# Nanobody design against a Pseudomonas transcriptional regulator

Target sequence: MSMAMTSQQQVEYLIGQVNALVGQIKLAKNSKGELGRIQAAEQLGHLRGYLTSLEHGGLILQQDGGRLHAALDRYAHFLKGHA

Starting nanobody, numbered sequentially: QVQLVESGGGLVQPGGSLRLSCAASGSIVEKKAVGWYRQAPGKQRELVAHIFRSGSTNYADSVKGRFTISRDNAKNTVYLQMNSLKPEDTAVYYCNEWREFTLRSDDPFDDDGDSWGQGTQVTVSS

All structures and effects described here came from computed predictions, not measurements, and real binding may differ.

## Step 1: F52Y, F101Y, L103F

The binder's Phe52 (CDR2) packed against target Asn19 and Ala20. In CDR3, Phe101 lay on target Val18, Leu68 and Ala71, and Leu103 on Ile15, Asp64 and Leu68. With these substitutions, binding was predicted to be compromised, so the starting sequence remained the working design. The complex could not be modelled reliably. All three side chains grew, possibly crowding the interface.

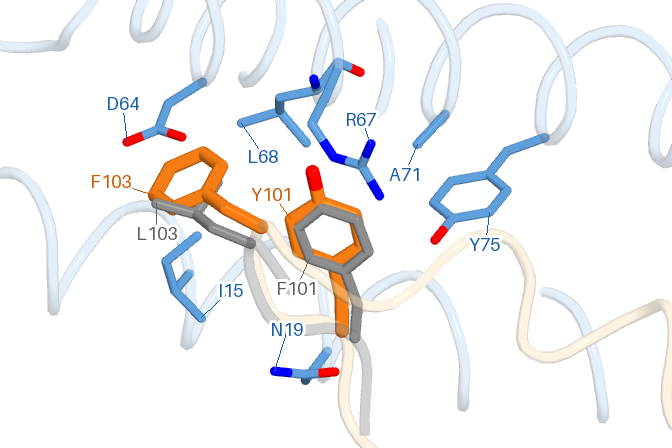
F101Y and L103F near target Ile15, Leu68 and Ala71, with old side chains gray, new ones orange and target residues blue. Each close-up shows one of several predicted models, with close polar atoms joined by dashes; some don't hold up in repeat predictions, and the text doesn't count them.

## Step 2: E97Q, F101D, L103H

In CDR3, Glu97 grazed target Lys26, while Phe101 and Leu103 covered the patch around target Leu68. The predicted effect of the substitutions was much weaker binding, and the set was dropped. No dependable pose emerged, perhaps because polar side chains suited that mostly hydrophobic patch poorly.

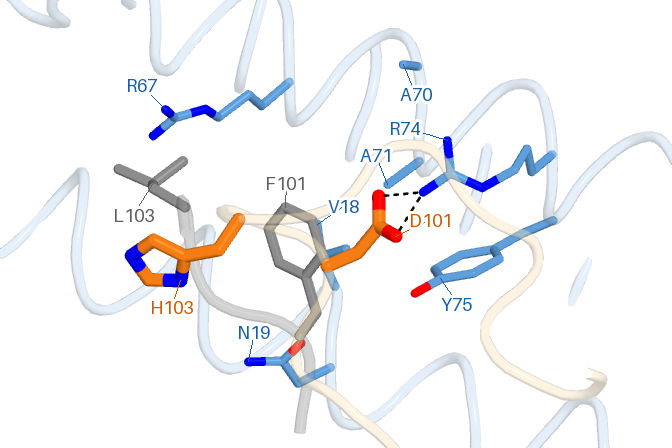
F101D and L103H near target Val18, Arg67 and Ala71.

## Step 3: H50T, E100Q, F109L

His50 (CDR2) brushed target Ala20 and Gly23. In CDR3, Glu100 rested on target Asn19, and Phe109 on Val22, Ile25, Tyr75 and Phe78. Once these substitutions were in, predicted affinity was about unchanged, and they were not kept. Thr50 made no lasting contact, Gln100 stayed on Asn19, and Leu109 retained all its partners but Val22, suggesting that leucine could cover much of the same surface.

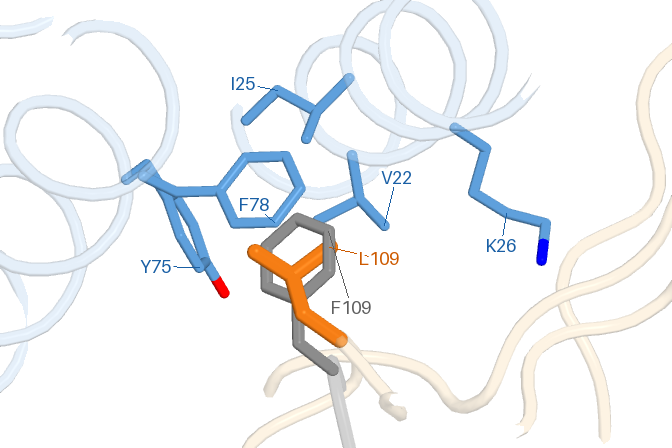
F109L beside target Val22, Ile25, Tyr75 and Phe78.

## Step 4: F52L

Phe52 sat against target Asn19 and Ala20. With leucine there, binding was expected to improve, and this became the working design. Leu52 touched the same residues, so the contacts did not explain the gain. A smaller, flexible side chain may have fitted the helix surface more easily.

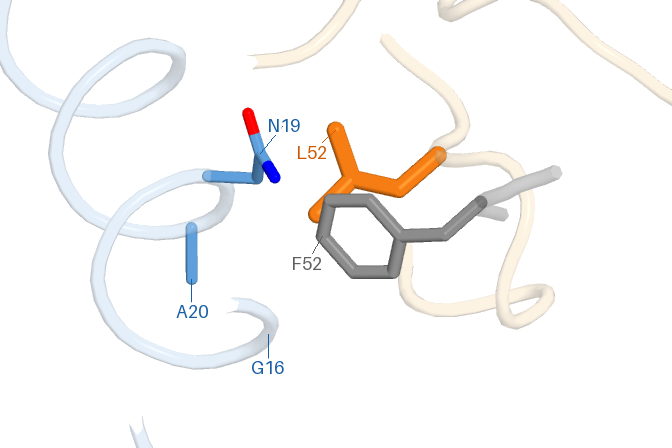
F52L beside target Gly16, Asn19 and Ala20.

## Step 5: L52S, W98M, F101P

Leu52 touched target Asn19 and Ala20, and Trp98 (CDR3) lay on Lys26. Phe101 packed around target Leu68 and made a backbone hydrogen bond to Asn19. The expected effect of the substitutions was far weaker binding, and the set was discarded. The binder's placement became uncertain. All three substitutions reduced nonpolar bulk, and proline also removed a backbone NH, any of which could have mattered.

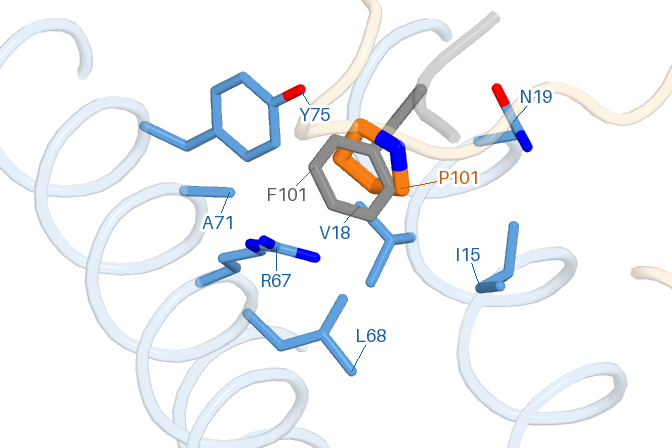
F101P near target Val18, Asn19, Leu68 and Ala71.

## Step 6: F109Y

Phe109 lay among target Val22, Ile25, Tyr75 and Phe78. With tyrosine in the sequence, affinity was expected to stay about the same, and phenylalanine was retained. Tyr109 kept these contacts except Ile25, while the binder's Asp111 and Asp114 reached target Lys29. The site apparently had room for a hydroxyl.

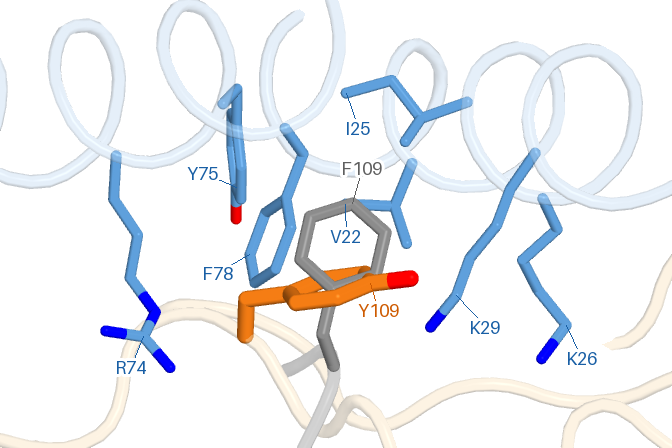
F109Y among target Val22, Ile25, Tyr75 and Phe78.

## Step 7: L52F, L103T, R104L

Leu52 lay on target Asn19 and Ala20, Leu103 on Ile15, Asp64 and Leu68, and Arg104 (CDR3) just reached Arg67. If these substitutions were made, binding would be expected to suffer, so they were left out. Thr103 only skimmed target Ile15, while Leu104 settled on Val11, Ile15, Ile60 and Asp64. The binder's Phe109 lost Ile25 and Phe78. The new packing seemingly could not offset these losses and the reversal of F52L.

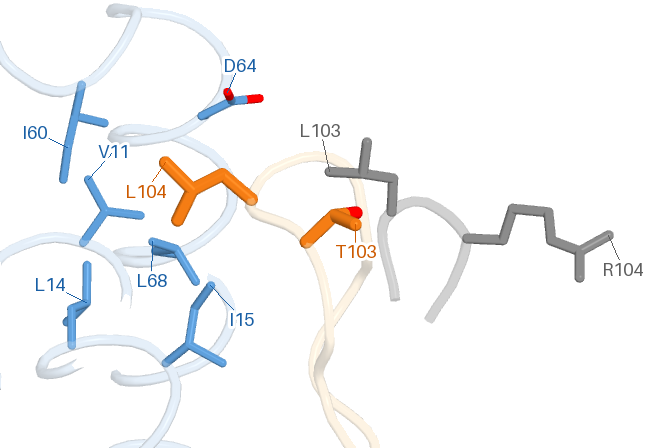
R104L and L103T near target Val11, Ile15, Ile60 and Asp64, with the old binder laid onto the new pose.

## Step 8: R99E, S105G, D106P

Within CDR3, Arg99 had no regular target contact, Ser105 hydrogen-bonded through its backbone to target Arg67, and Asp106 grazed that arginine. The predicted effect of the substitutions was much stronger binding, and all three entered the working design. Their own contacts hardly changed, but the binder's Thr102 gained a backbone hydrogen bond to Arg67, and Arg104 a salt bridge to target Asp64. Glycine and proline together may have favored a turn that fitted the target, though no substitution was tested alone.

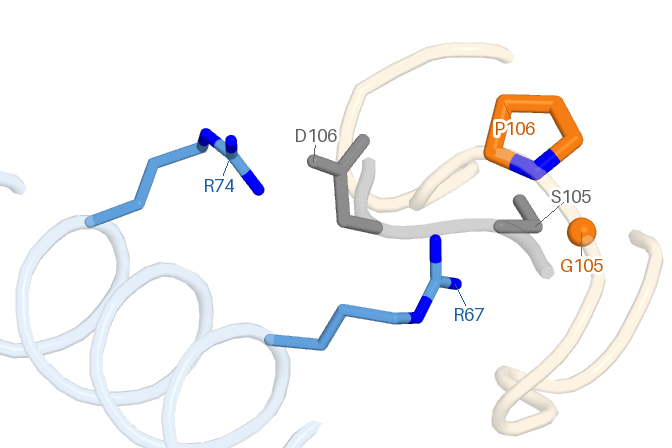
S105G and D106P near target Arg67 and Arg74.

## Step 9: D107E

Asp107 (CDR3) packed against target Arg74 and Tyr75, forming a salt bridge with the first and a hydrogen bond with the second. Once glutamate replaced it, predicted affinity was far lower, so aspartate stayed. Glu107 lost Tyr75 and paired with target Arg67, and the binder shifted, taking framework Leu47 off target Lys26 and Leu27. Since the charge was conserved, the extra methylene probably upset the loop's positioning.

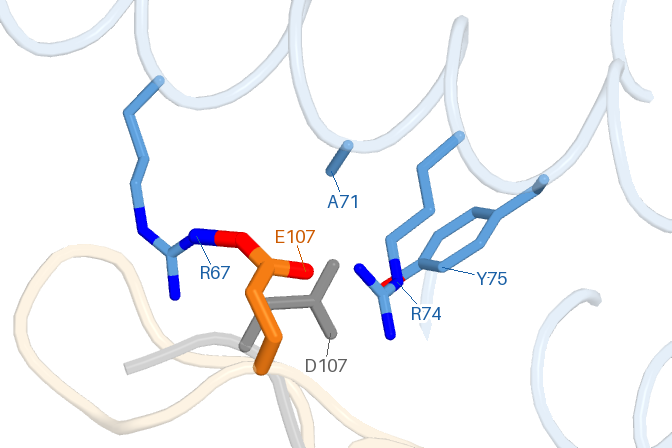
D107E near target Arg67, Arg74 and Tyr75.

## Step 10: I28D, Y59T, R104D

Ile28 (CDR1) had no consistent target contact, Tyr59 (CDR2) brushed target Leu27, and Arg104 formed a salt bridge with target Asp64. With these substitutions, binding was predicted to improve, and all three were carried forward. Thr59 still brushed Leu27, and neither aspartate engaged the target. The contacts left the gain unexplained, but the salt bridge appeared dispensable.

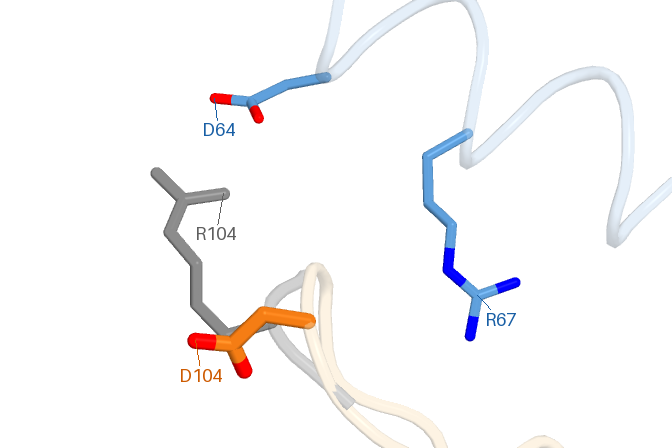
R104D near target Asp64 and Arg67.

## Step 11: T102W, G105A, F109V

Thr102 and Gly105 made backbone hydrogen bonds to target Arg67, and Phe109 packed on Val22, Ile25, Lys26, Tyr75 and Phe78. The modelled effect of the substitutions was far weaker binding, and the set was rejected. The pose moved: Trp102 lost its hydrogen bond, Ala105 kept its own, and Val109 lost Val22. Added bulk in the loop, reduced bulk at 109, or both could have been responsible.

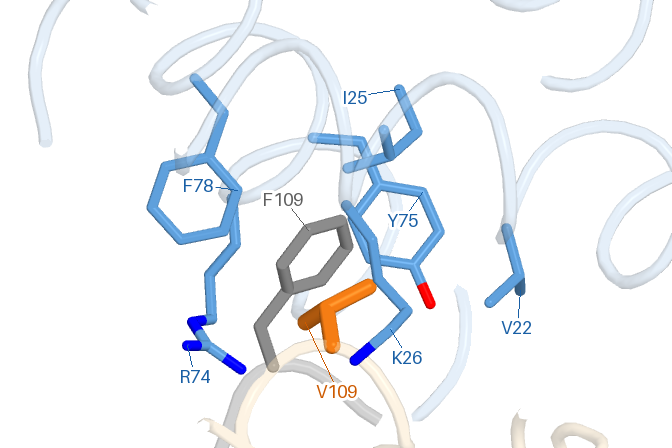
F109V near target Val22, Ile25, Tyr75 and Phe78.

## Step 12: N58F, E100N, D107E

Asn58 (CDR2) rested on target Leu27, Glu100 on Asn19, and Asp107 on Arg74 and Tyr75. With these substitutions in place, expected affinity was much lower, and the working design stood. Phe58 moved to target Ala20, and Asn100 scarcely reached Asn19. Glu107 kept both partners and added Arg67, yet the binder again shifted, suggesting that overall fit mattered more than another salt bridge.

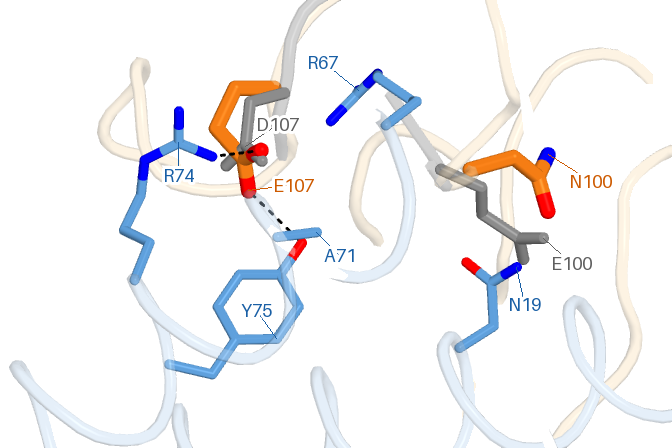
D107E and E100N near target Asn19, Arg67, Arg74 and Tyr75.

## Step 13: L103I, G105T, D110N

Leu103 lay on target Ile15, Asp64 and Leu68, and both it and Gly105 made backbone hydrogen bonds to Arg67. Asp110 (CDR3) formed a salt bridge with target Arg74. If these substitutions were made, predicted binding would be badly compromised, so none was adopted. The pose changed, and both hydrogen bonds, the Leu68 contact and the salt bridge disappeared. Branching near the backbone may have distorted the loop, while asparagine removed a complementary charge.

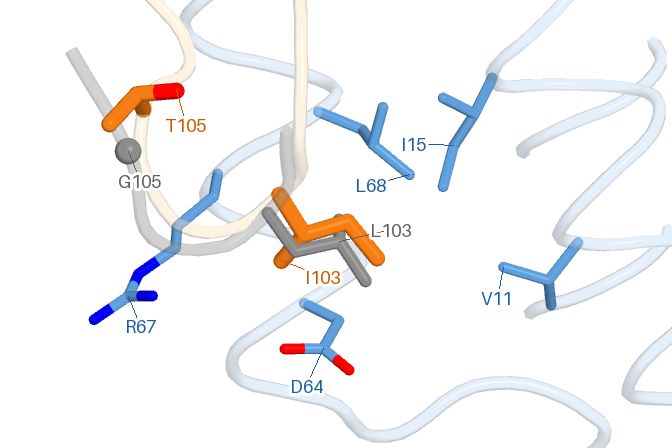
L103I and G105T near target Ile15, Asp64, Arg67 and Leu68.

## Step 14: T102S

Thr102 bonded to target Arg67 through its backbone. The predicted effect of serine was neither stronger nor weaker binding, and threonine was kept. Ser102 preserved the hydrogen bond, suggesting that the methyl group contributed little.

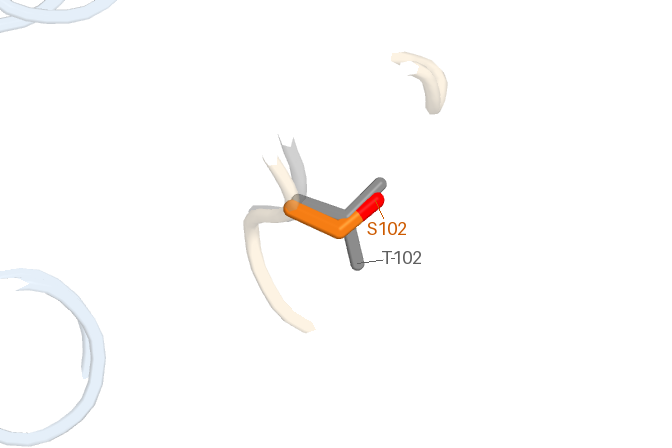
T102S, with no target residue close enough to be drawn.

## Step 15: F101I, D107E, F109Y

Phe101 contacted target Ile15, Val18, Arg67, Leu68 and Ala71, Asp107 held Arg74 and Tyr75, and Phe109 lay between Val22 and Phe78. Once these were replaced, predicted affinity was far lower, and the set was abandoned. In a shifted pose, Ile101 packed only on Leu68, Glu107 held only Arg74, and Tyr109 came away from the target. Tyrosine had been tolerated earlier, so the other substitutions were the likelier causes.

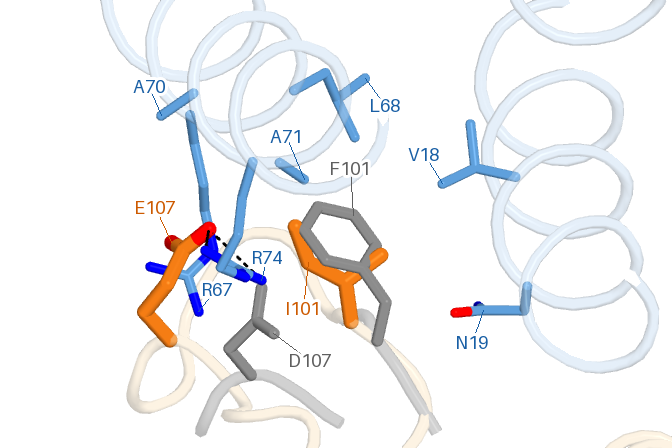
F101I and D107E near target Val18, Leu68, Ala71 and Arg74.

## Step 16: T59F, F109D, D110S

Thr59 grazed target Leu27, Phe109 occupied the site around Tyr75 and Phe78, and Asp110 paired with Arg74. With these substitutions, binding was expected to be greatly weakened, and they were not kept. The binder shifted, Phe59 lost contact, and Ser110 merely brushed target Lys29. Asp109 took over the Arg74 salt bridge but gave up the hydrophobic packing, probably a poor exchange.

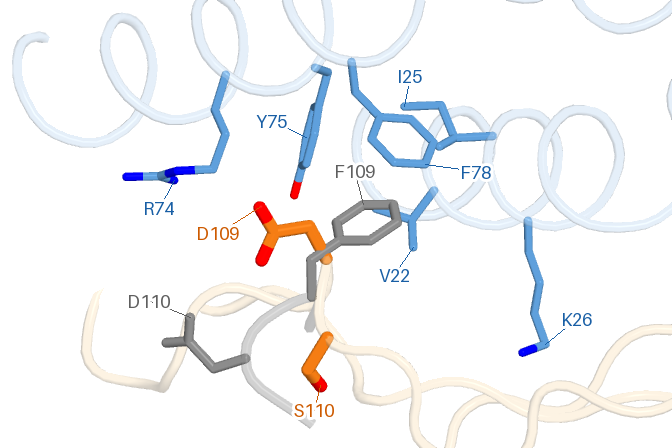
F109D and D110S near target Arg74, Tyr75 and Phe78.

## Final design

The best design, from step 10, carried I28D, F52L, Y59T, R99E, R104D, S105G and D106P. It had a confidently modelled interface and was predicted to bind far better than the starting nanobody.

Final sequence: QVQLVESGGGLVQPGGSLRLSCAASGSDVEKKAVGWYRQAPGKQRELVAHILRSGSTNTADSVKGRFTISRDNAKNTVYLQMNSLKPEDTAVYYCNEWEEFTLDGPDPFDDDGDSWGQGTQVTVSS

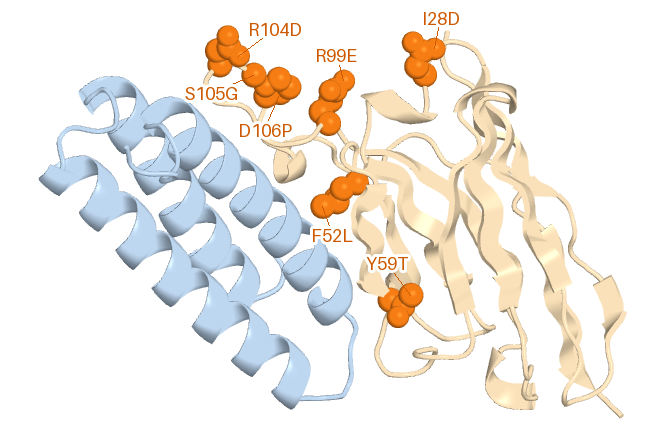
The final complex, with the target pale blue, the binder pale orange and side chains that differ from the start as orange spheres.

## What the target wants

The predictions favored a CDR3 that covered hydrophobic patches on the target's helices, with Phe101 and Leu103 around target Ile15 and Leu68, and Phe109 against Val22, Ile25, Tyr75 and Phe78. Position 109 tolerated tyrosine or leucine in earlier designs. Binder positions 102, 103 and 105 offered backbone hydrogen bonds to target Arg67, with a small residue at 102 and the Gly105–Pro106 pair possibly helping the fit. Asp107 and Asp110 complemented target Arg74. Outside CDR3, leucine was preferred to phenylalanine at 52, and Leu47, His50 and Asn58 covered target Leu27.

The clearest thing to avoid was lengthening Asp107 to glutamate. Sets that replaced Phe101 or Leu103, enlarged Gly105, neutralized Asp110 or put a charge at 109 also lowered predicted binding, although those substitutions were never tested singly.